# Mutations in an antibody Fv modelled against the response regulator PhoP

Target, the two-component system alkaline phosphatase synthesis response regulator PhoP from Mucilaginibacter (possibly a single domain): MKTALIIEDDKDTLDILGYIVNDIGLKNVNSRTILTTHEIYELSPHIILLDHFLNMKLGDNLCLKIKSDPAIKHIPVIMLSTHLNIEVIAKKSLADTYLAKPFDIGDLTGLINTFII

Starting Fv: VH: QVQLVQSGGGVVQPRRSLRLSCAASGFTISSYSMHWVRQAPGKGLEWVAVIYSNRGTKYYADSVKGRFTVSRDNSKNTLYLQMNSLRAEDTSVYYCARLPTLKVGPKPPKKQTDTWGQGTLVTVSS VL: QPVLTQPPSASGSPGQRVTISCSGSSSNFIILGVNWYQQLPGTAPKLLIYSNNQRASGVPDRFSGSKSGTSASLAISGLQSEDEAVYYCAAAILGGLITFVFGGGTKLTVL

Backbone model:
């Protein structure tokens, strides 16, 4: 079974995202805090949903670290954010794509499916 | 003024096809999630299909999956429902609607509203 | 397919408060939020409440919504004769695919 790593500091949003990925057949791995690239390597998720503004600023930095690491840069990263400039931020962070919050559940599931088979 | 005007209904034999149209004015349909909802005579509401705004992802009720297709033509600002292999149980008034969908993230800054078409009767009878 | 259960009817006198319930058949399938719609005879439905408790544009304060667990409620205070209608709850349901479901509807009679 494929896994999705979800990094989101808002508990309610994290729980909802977990239900969404489970509904489309992925096992969720939820985190309310930033993970190290080593922890991500050990998890080896098939996709990462990453909140851009975790604990006041670290999401785009993590995405860049992931995409700079030869062992894990292949993992698709979808950045989620309320930031008006999320498209620019996602490009600079080398994210595979992004969704602006608030977003429709169907847009997220449709987007995840483009990366998972 | 925001409006949805429907067309394309009528009486049709089983296993035949029909296309419903829903023309939008006062807003751009590609900017909103658009729905089809039906109501059989004397019965409650049944959701039929949705096409989402950002990616155009489509979902269908199990009762119509594989037979119905939702689509939109952005140049005509029009939503469609293609109904194939029609059955007697598809007899209903069909509504197109712009509805607030469940969203992930902060609440929208403005109060939401809905817009419904006037309804189009489809009767499937042999 | 999952269902949303509503009482088939409800009634109240003018000025009273009426509550209409909506419950899921299992677990967390309505955790994503509940909408409420009013349908007057011979008309298309109209949104009253979205996201559990948010009033739609133009909806008076006497309409309110709430959700607890797998159950939701629409409350109408200061009941008026024009409130006589059928009320539907609706939710997005997670059960292998995202689906949208309406409850069976509650016919409200104003006495």
């Amino acid at each position: 079974m494929k896994t999705a790593l979800i990094i989101e500091d808002d508990k309610d949003t994290l729980d909802i995202l977990g239900y969404i990925v489970n509904d489309i057949g992925l096992k969720n791995v939820n985190s309310r805090t930033i993970l190290t690239t080593h922890e991500i390597y050990e998890l080896s998720p098939h996709i990462i949903l990453l909140d851009h503004f975790l604990n006041m600023k670290l999401g785009d930095n993590l995405c860049l670290k992931i995409k700079s690491d030869p062992a894990i840069k292949h993992i698709p990263v979808i950045m989620l954010s309320t930031h008006l400039n999320i498209e620019v931020i996602a490009k600079k962070s080398l994210a595979d794509t992004y969704l602006a919050k608030p977003f429709d559940i169907g847009d997220l599931t449709g987007l995840i499916n483009t990366f998972i088979i | 003024q925001v409006q949805l005007v429907q067309s394309g209904g009528g009486v049709v034999q089983p296993r035949r096809s029909l296309r419903l149209s829903c023309a939008a004015s006062g807003f751009t349909i590609s900017s909103y999630s658009m729905h089809w909802v039906r109501q059989a005579p004397g019965k409650g509401l049944e959701w039929v299909a949705v096409i989402y705004s950002n990616r155009g992802t489509k979902y269908y009720a199990d009762s119509v999956k594989g037979r119905f297709t939702v689509s939109r033509d952005n140049s005509k600002n029009t939503l469609y429902l293609q109904m194939n292999s029609l059955r007697a149980e598809d007899t209903s008034v069909y509504y197109c609607a712009r509805l607030p969908t469940l969203k992930v993230g902060p609440k929208p800054p403005k109060k939401q509203t809905d817009t419904w078409g006037q309804g189009t009767l489809v009767t499937v009878s042999s | 397919q999952p269902v949303l259960t509503q009482p088939p009817s409800a009634s109240g006198s003018p000025g009273q408060r009426v509550t209409i319930s909506c419950s899921g058949s299992s677990s967390n399938f309505i955790i994503l939020g509940v909408n409420w719609y009013q349908q007057l005879p011979g008309t298309a439905p109209k949104l009253l409440i979205y996201s559990n408790n948010q009033r739609a544009s133009g909806v008076p304060d006497r309409f309110s919504g709430s959700k607890s667990g797998t159950s939701a409620s629409l409350a109408i205070s200061g009941l008026q004769s024009e409130d006589e209608a059928v009320y539907y709850c609706a939710a997005a349901i997670l059960g292998g695919l995202i689906t949208f479901v309406f409850g069976g509807g509650t016919k409200l009679t104003v006495l």

The site combined a helical patch running from T13 to I24, loop residues T82 and K101 to D104, and a second helical stretch from I105 to T114. It offered nonpolar side chains, including I16, Y19, F103 and I105, alongside the acidic D23, D104 and D107. In the starting design, the heavy chain mainly engaged K101 to L111, while the light chain met Y19, D23 and I105.

All structures and binding outcomes here were computed, and none came from an experiment. Binder residues carry H: (heavy) or L: (light), target residues have no prefix, and numbering is sequential along each chain. Each mutant was made from and compared with the template, the highest-ranked design up to that point.

## S to Y at position H:53

This CDR-H2 mutant ranked lower than the starting design and was dropped. Serine had only grazed D104 and D107, and tyrosine added no more than a glancing contact with P102. The ring may have been hard to accommodate, but the contacts did not explain the decline.

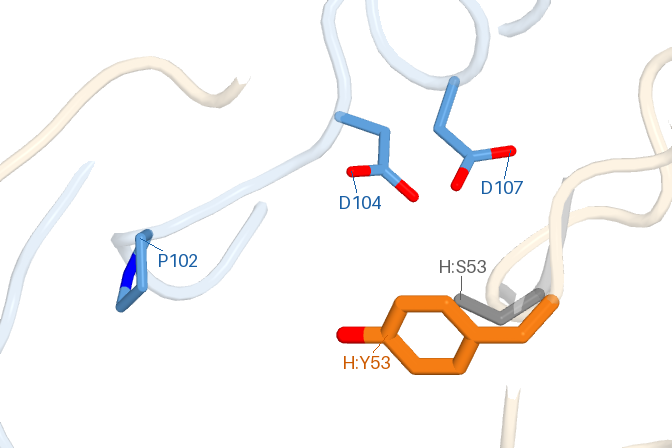
S to Y at H:53 near P102, D104 and D107, with the old side chain gray, the new one orange and target residues blue. Throughout, dashed lines are the polar contacts of just the one model drawn; the description keeps to bonds found in a majority of the models.

## Y to W at position H:59, T to R at position H:101 and L to F at position L:32

Together these mutations were predicted to weaken binding greatly, and they were discarded. In the template, H:Y59 (CDR-H2) lay against G106 and hydrogen-bonded to T109, H:T101 (CDR-H3) hydrogen-bonded to D104, and L:L32 (CDR-L1) brushed I105. The mutant could not be placed reliably on the target. All three replacements were larger, so crowding was plausible, though none could be singled out.

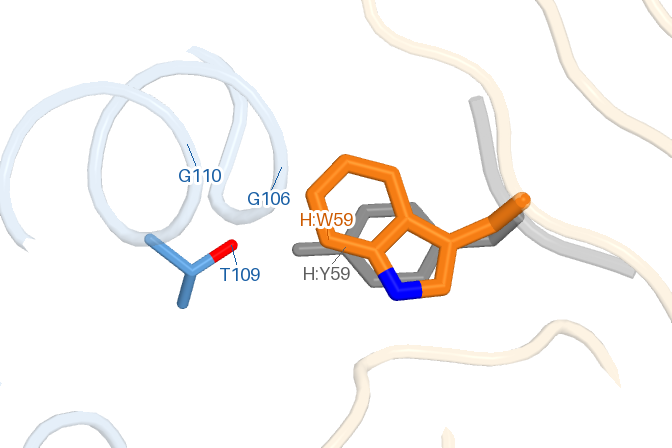
Y to W at H:59 near G106, T109 and G110, with the mutant overlaid on the template's pose.

## V to T at position H:104, L to V at position L:32 and I to V at position L:98

This combination was far inferior by the score, leaving the template unchanged. H:V104 (CDR-H3) had rested on F103 and shared a backbone hydrogen bond with it, while L:I98 (CDR-L3) packed against I105 and L:L32 skimmed it. No dependable binding mode emerged. Adding a hydroxyl and shortening two side chains may have left this hydrophobic patch poorly covered.

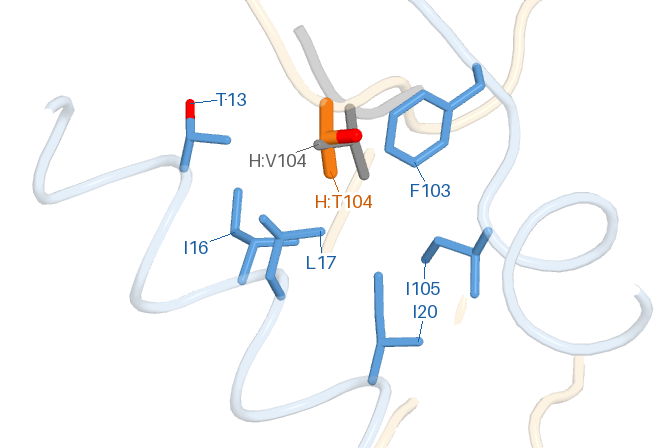
V to T at H:104 among T13, I16, L17, I20, F103 and I105.

## N to S at position H:54

Predicted binding was improved by this CDR-H2 mutation, and the mutant became the template. Asparagine had packed against D107 and bonded to it through the backbone. Serine kept the backbone hydrogen bond and added a side-chain one. Nearby, H:T57 gained a hydrogen bond to D107 and H:R55 reached L99. A short hydroxyl side chain probably let the loop settle more closely around the carboxylate.

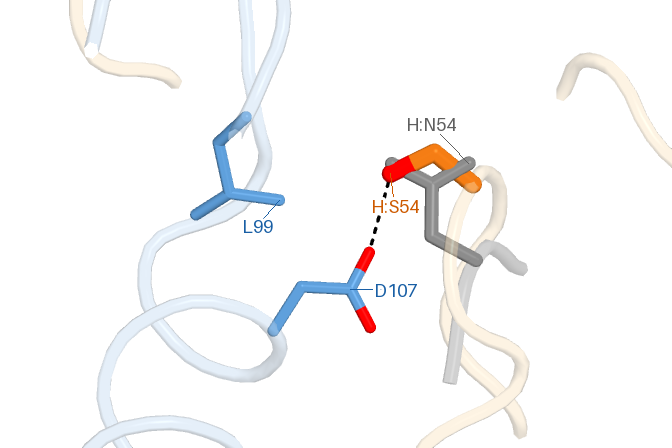
N to S at H:54 beside L99 and D107.

## Y to K at position H:52, S to H at position H:54 and T to H at position H:57

The triple CDR-H2 mutant ranked far lower and was set aside. H:Y52 had covered D104, G106 and D107, while H:S54 and H:T57 both hydrogen-bonded to D107. The mutant's placement was too uncertain to assign new contacts. Although lysine could in principle pair with an aspartate, losing an aromatic ring and two small hydroxyl residues probably disrupted the loop's fit.

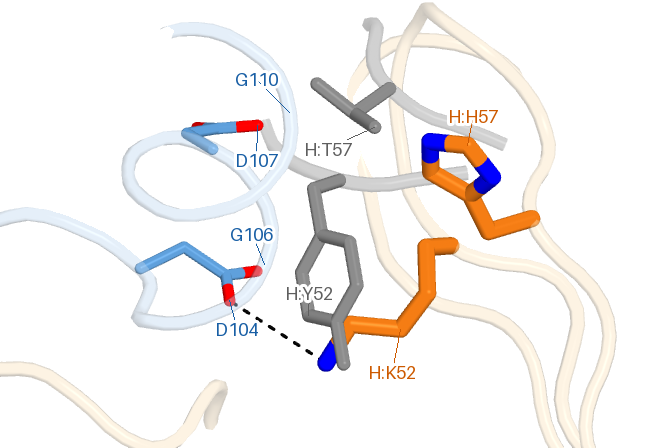
Y to K at H:52 and T to H at H:57 near D104, G106, D107 and G110.

## Y to F at position H:52 and I to V at position L:30

This pair was predicted to be harmless but offered no clear gain, so the template stayed. H:F52 still covered D104 and G106 but no longer D107, and L:V30 (CDR-L1) lost the isoleucine's contact with Y19. H:S54 and H:R55 lost backbone hydrogen bonds to D107, and H:R55 also lost its bond to T97. New packing of H:V104 on I16 and L:L32 on I105 may have compensated. The hydroxyl of H:Y52 appeared dispensable in this setting.

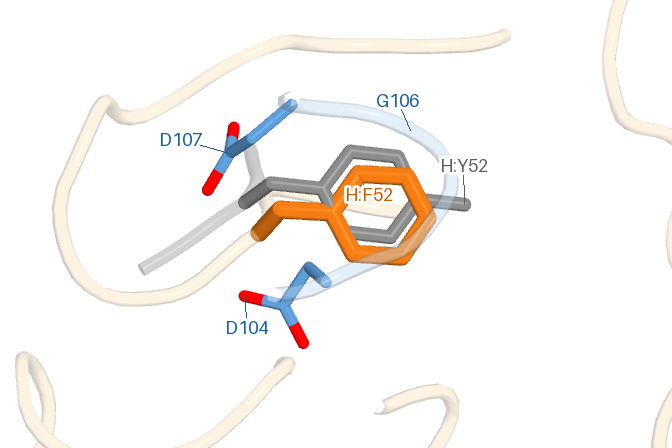
Y to F at H:52 beside D104, G106 and D107.

## V to F at position H:104

This single mutation was predicted to be very harmful and was not kept. Phenylalanine preserved the valine's packing and backbone bond with F103 and also reached T13, I16, L17 and K101. However, H:S54 lost its backbone hydrogen bond to D107. The ring may have wedged into the patch and shifted the Fv, so a larger contact area did not mean a better predicted fit.

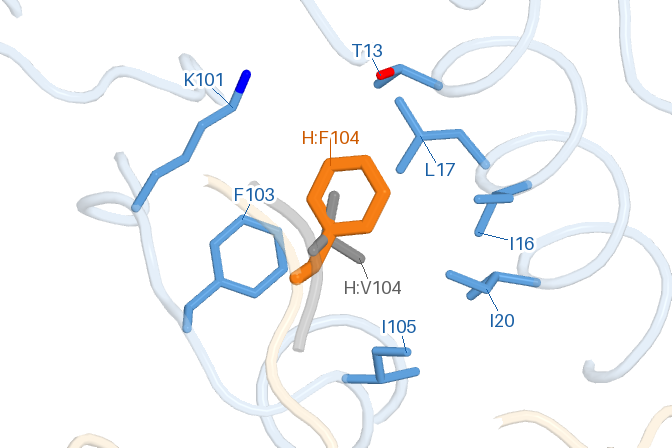
V to F at H:104 among T13, I16, L17, I20, K101, F103 and I105.

## K to E at position H:103, V to I at position H:104 and I to T at position L:98

Predicted binding was sharply reduced, and the template was retained. H:K103 (CDR-H3) had lain along P102, F103 and D104, forming a salt bridge with the aspartate. H:V104 had packed on F103, and L:I98 on I105. The model found no trustworthy pose for the mutant. Glutamate near D104 suggested repulsion, but extra bulk at H:104 or polarity at L:98 could also have contributed.

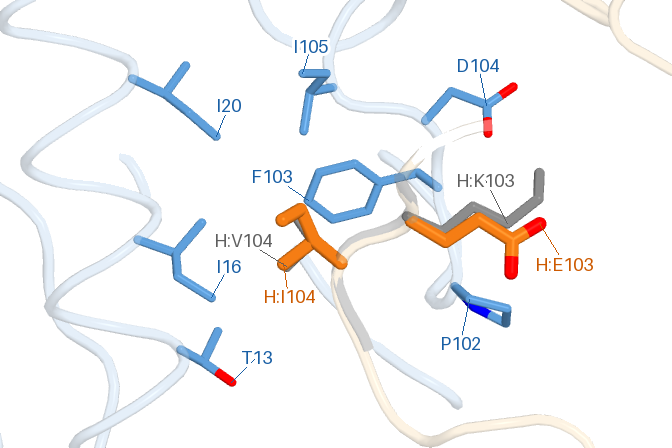
K to E at H:103 and V to I at H:104 near I16, P102, F103, D104 and I105.

## S to A at position H:33, T to Q at position H:57 and P to I at position H:106

This mutant fell far below the template in rank and was abandoned. H:S33 (CDR-H1) had hydrogen-bonded to D104 and H:T57 to D107, while H:P106 (CDR-H3) rested on T82. The resulting complex was too uncertain to interpret. Two hydroxyl groups and a loop-stiffening proline were removed at once, and their effects could not be separated.

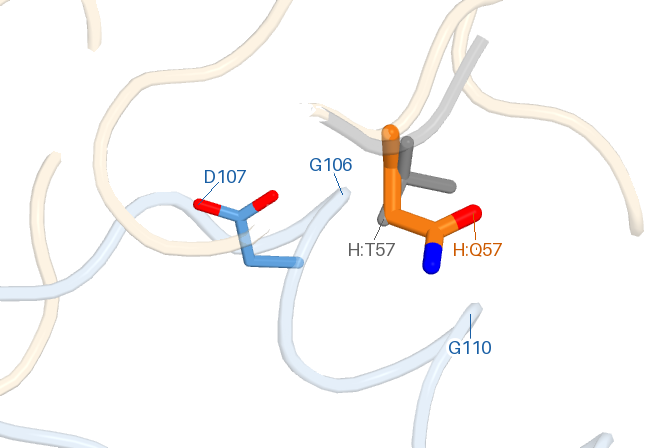
T to Q at H:57 near G106, D107 and G110.

## G to P at position H:105 and L to I at position L:94

The double mutant was inferior by the score and was not carried forward. In CDR-H3, proline packed against K101 and P102, which glycine had scarcely reached. In CDR-L3, L:I94 kept the leucine's contact with D23. H:V104 and H:P106 gained contact with I16, but H:K103 lost its packing on F103 and H:P106 left T82. Proline may have reshaped the loop unfavorably, although its effect was not isolated.

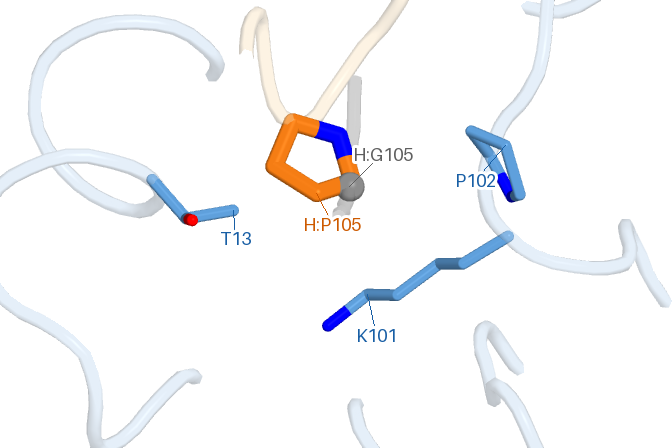
G to P at H:105 near T13, K101 and P102.

## T to K at position H:57, G to V at position H:105 and L to Y at position L:94

These mutations were predicted to weaken binding severely, so the template stood. H:T57 had packed on G106 and bonded to D107, H:G105 sat at the edge of K101 and P102, and L:L94 lay against D23. No reliable docked arrangement was obtained. Each replacement added bulk, and any of them might have hindered a close approach.

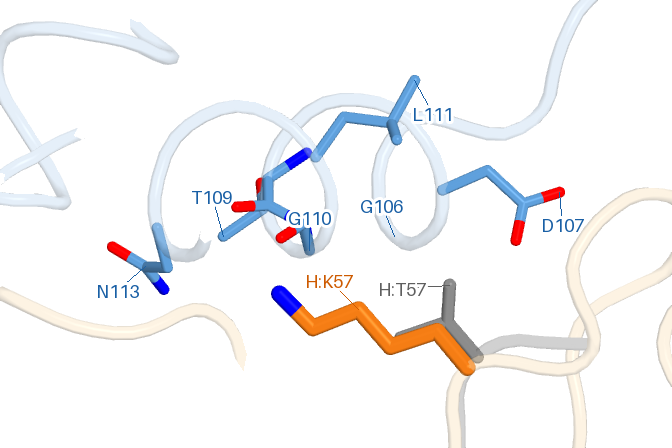
T to K at H:57 near G106, D107, T109 and G110, with the mutant overlaid on the template's pose.

## R to E at position H:55, L to Y at position H:102 and A to I at position L:92

This mutant ranked far higher and became the template. In CDR-H2, H:R55 had hydrogen-bonded to T97, Y98 and D107 and packed on L99 and L111, whereas glutamate made no consistent contact. In CDR-H3, H:L102 had packed on I105 and shared a backbone bond with it. Tyrosine lacked that bond but covered both I16 and I105. In CDR-L3, L:I92 reached I105, where alanine had made no lasting contact.

L:L32 also gained I16, L:L94 gained Y19, and H:T57 traded its side-chain bond to D107 for one to the G106 backbone. H:Y52 lost its packing on D107, and H:S53 a bond to D104. Fuller burial of the hydrophobic patch plausibly outweighed the lost polar contacts, but no single mutation could be credited.

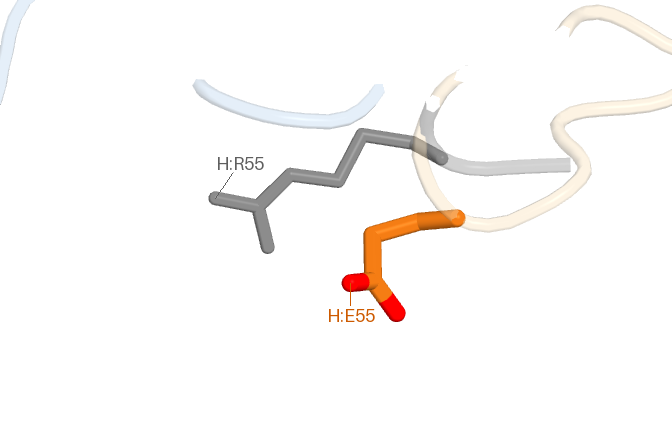
R to E at H:55, with the previous binder overlaid on the new pose and no target residue close enough to draw.

## Y to A at position H:102

Predicted binding was reduced, and tyrosine was retained. Alanine gave up the packing on I16 and I105 and only skirted F103, D104 and I105. This supported a role for a large side chain over the two isoleucines, without showing how much tyrosine had added over the original leucine.

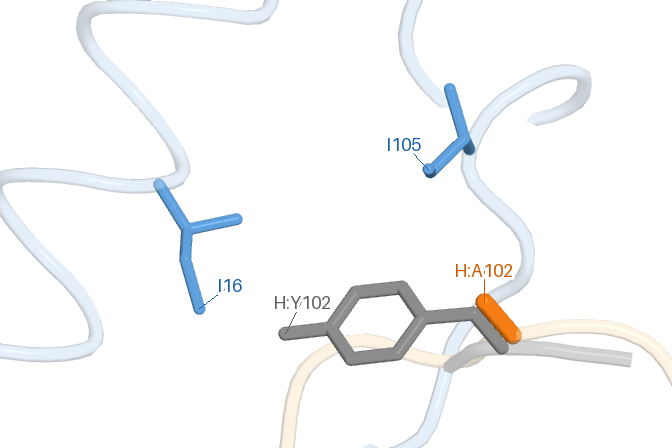
Y to A at H:102 beside I16 and I105.

## I to L at position L:30

The mutant was much inferior by the score and was dropped. Leucine lost the isoleucine's contact with Y19, and L:I92 came away from I105, although L:I31 took up Y19 and H:T101 packed on D104. Valine had also lost Y19 without a net penalty, in an earlier template and alongside another mutation. That loss alone was therefore an incomplete explanation. Leucine, which lacks the beta branch of the other two, may have rearranged the light-chain loops.

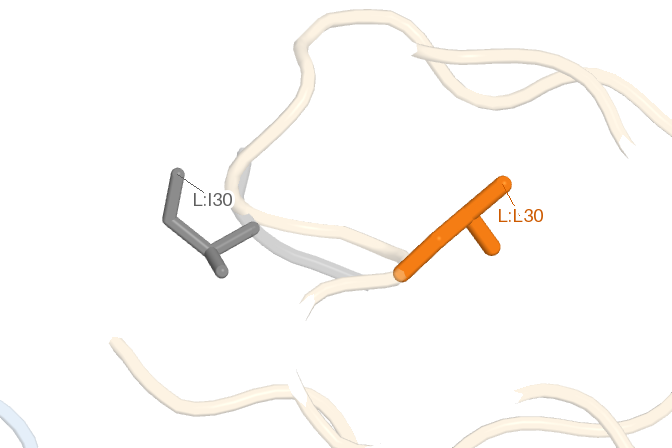
I to L at L:30, with the previous binder overlaid on the new pose and no target residue close enough to draw.

## P to V at position H:100 and T to S at position H:113

This CDR-H3 pair was predicted to be helpful and was adopted into the template. Neither position contacted the target consistently before or after mutation. H:S53 gained a backbone hydrogen bond to D107, and L:I98 gained packing on I105. Meanwhile H:T57 lost its packing on G106, and D104 lost both its hydrogen bond with H:T101 and its salt bridge with H:K103. An indirect effect on loop shape was possible, but the contacts did not account for the gain.

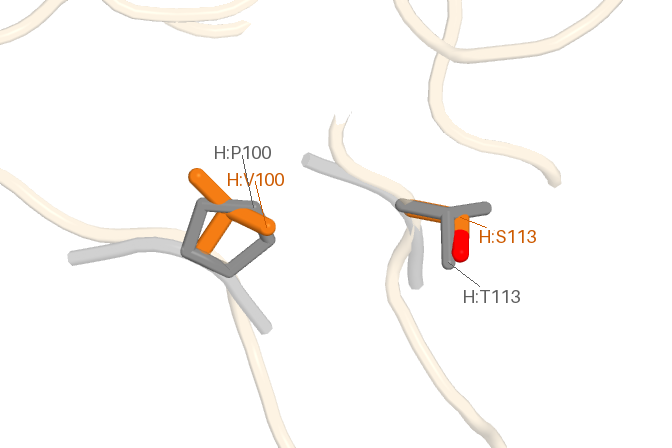
P to V at H:100 and T to S at H:113, with no target residue close enough to draw.

## K to D at position H:103

This charge reversal ranked far lower and was rejected. Lysine had packed along P102, F103 and D104, whereas aspartate kept only F103 and brought a negative charge close to D104. New contacts of H:S33 with D104 and H:T57 with G110 did not compensate. Since the template already lacked the salt bridge, repulsion and lost packing were the likelier causes, consistent with the earlier mutant containing H:E103.

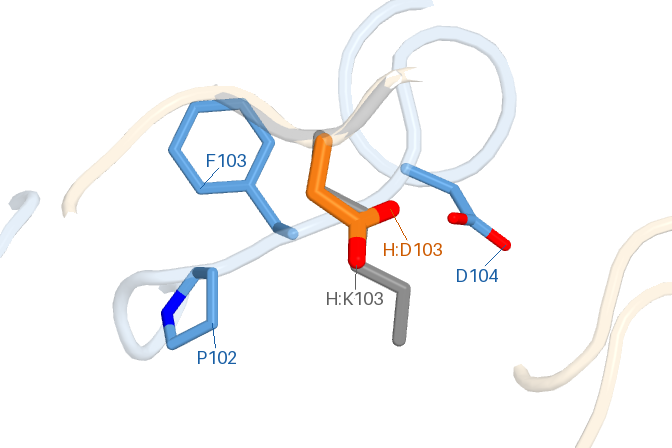
K to D at H:103 beside P102, F103 and D104.

## Final design and target preferences

The best design ranked far higher than the start and had a confidently modelled interface. It carried H:S54, H:E55, H:V100, H:Y102, H:S113 and L:I92. In its model, H:E55 had come to rest against G110, L111 and T114.

Final Fv: VH: QVQLVQSGGGVVQPRRSLRLSCAASGFTISSYSMHWVRQAPGKGLEWVAVIYSSEGTKYYADSVKGRFTVSRDNSKNTLYLQMNSLRAEDTSVYYCARLVTYKVGPKPPKKQSDTWGQGTLVTVSS VL: QPVLTQPPSASGSPGQRVTISCSGSSSNFIILGVNWYQQLPGTAPKLLIYSNNQRASGVPDRFSGSKSGTSASLAISGLQSEDEAVYYCAAIILGGLITFVFGGGTKLTVL

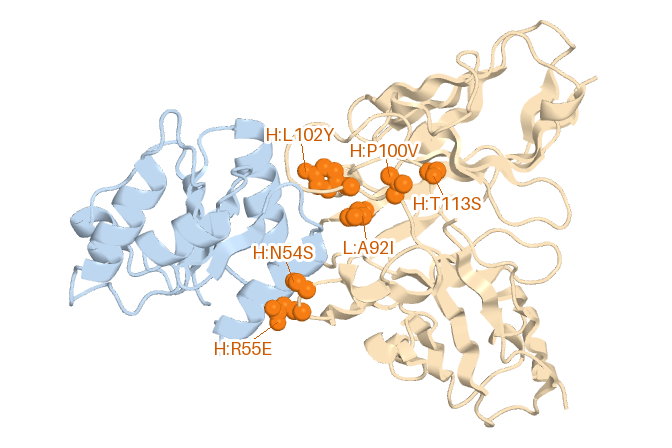
The final complex, with the target pale blue, the binder pale orange and side chains differing from the start shown as orange spheres.

The predictions favored a design that covered I16 and I105 with a large side chain at H:102, supported by aliphatic residues at L:32, L:92 and L:98. Y19 was met by L:I30 and L:L94, and D23 by the backbones of L:G95 and L:G96. Along P102 to D104, the preferred residues were a long, positively charged lysine at H:103 and a compact valine at H:104, with H:P106 packed beside them. From D104 to T109, the favored arrangement used an aromatic ring at H:52, small serines at H:53 and H:54 with their backbones bonded to D107, and hydrogen bonds from H:T57 to G106 and H:Y59 to T109.

The predictions disfavored an acidic residue at H:103, aromatic bulk at H:53 or H:104, alanine at H:102 and leucine at L:30. Overall, they favored side chains sized to the hydrophobic patch, with no added negative charge next to D104.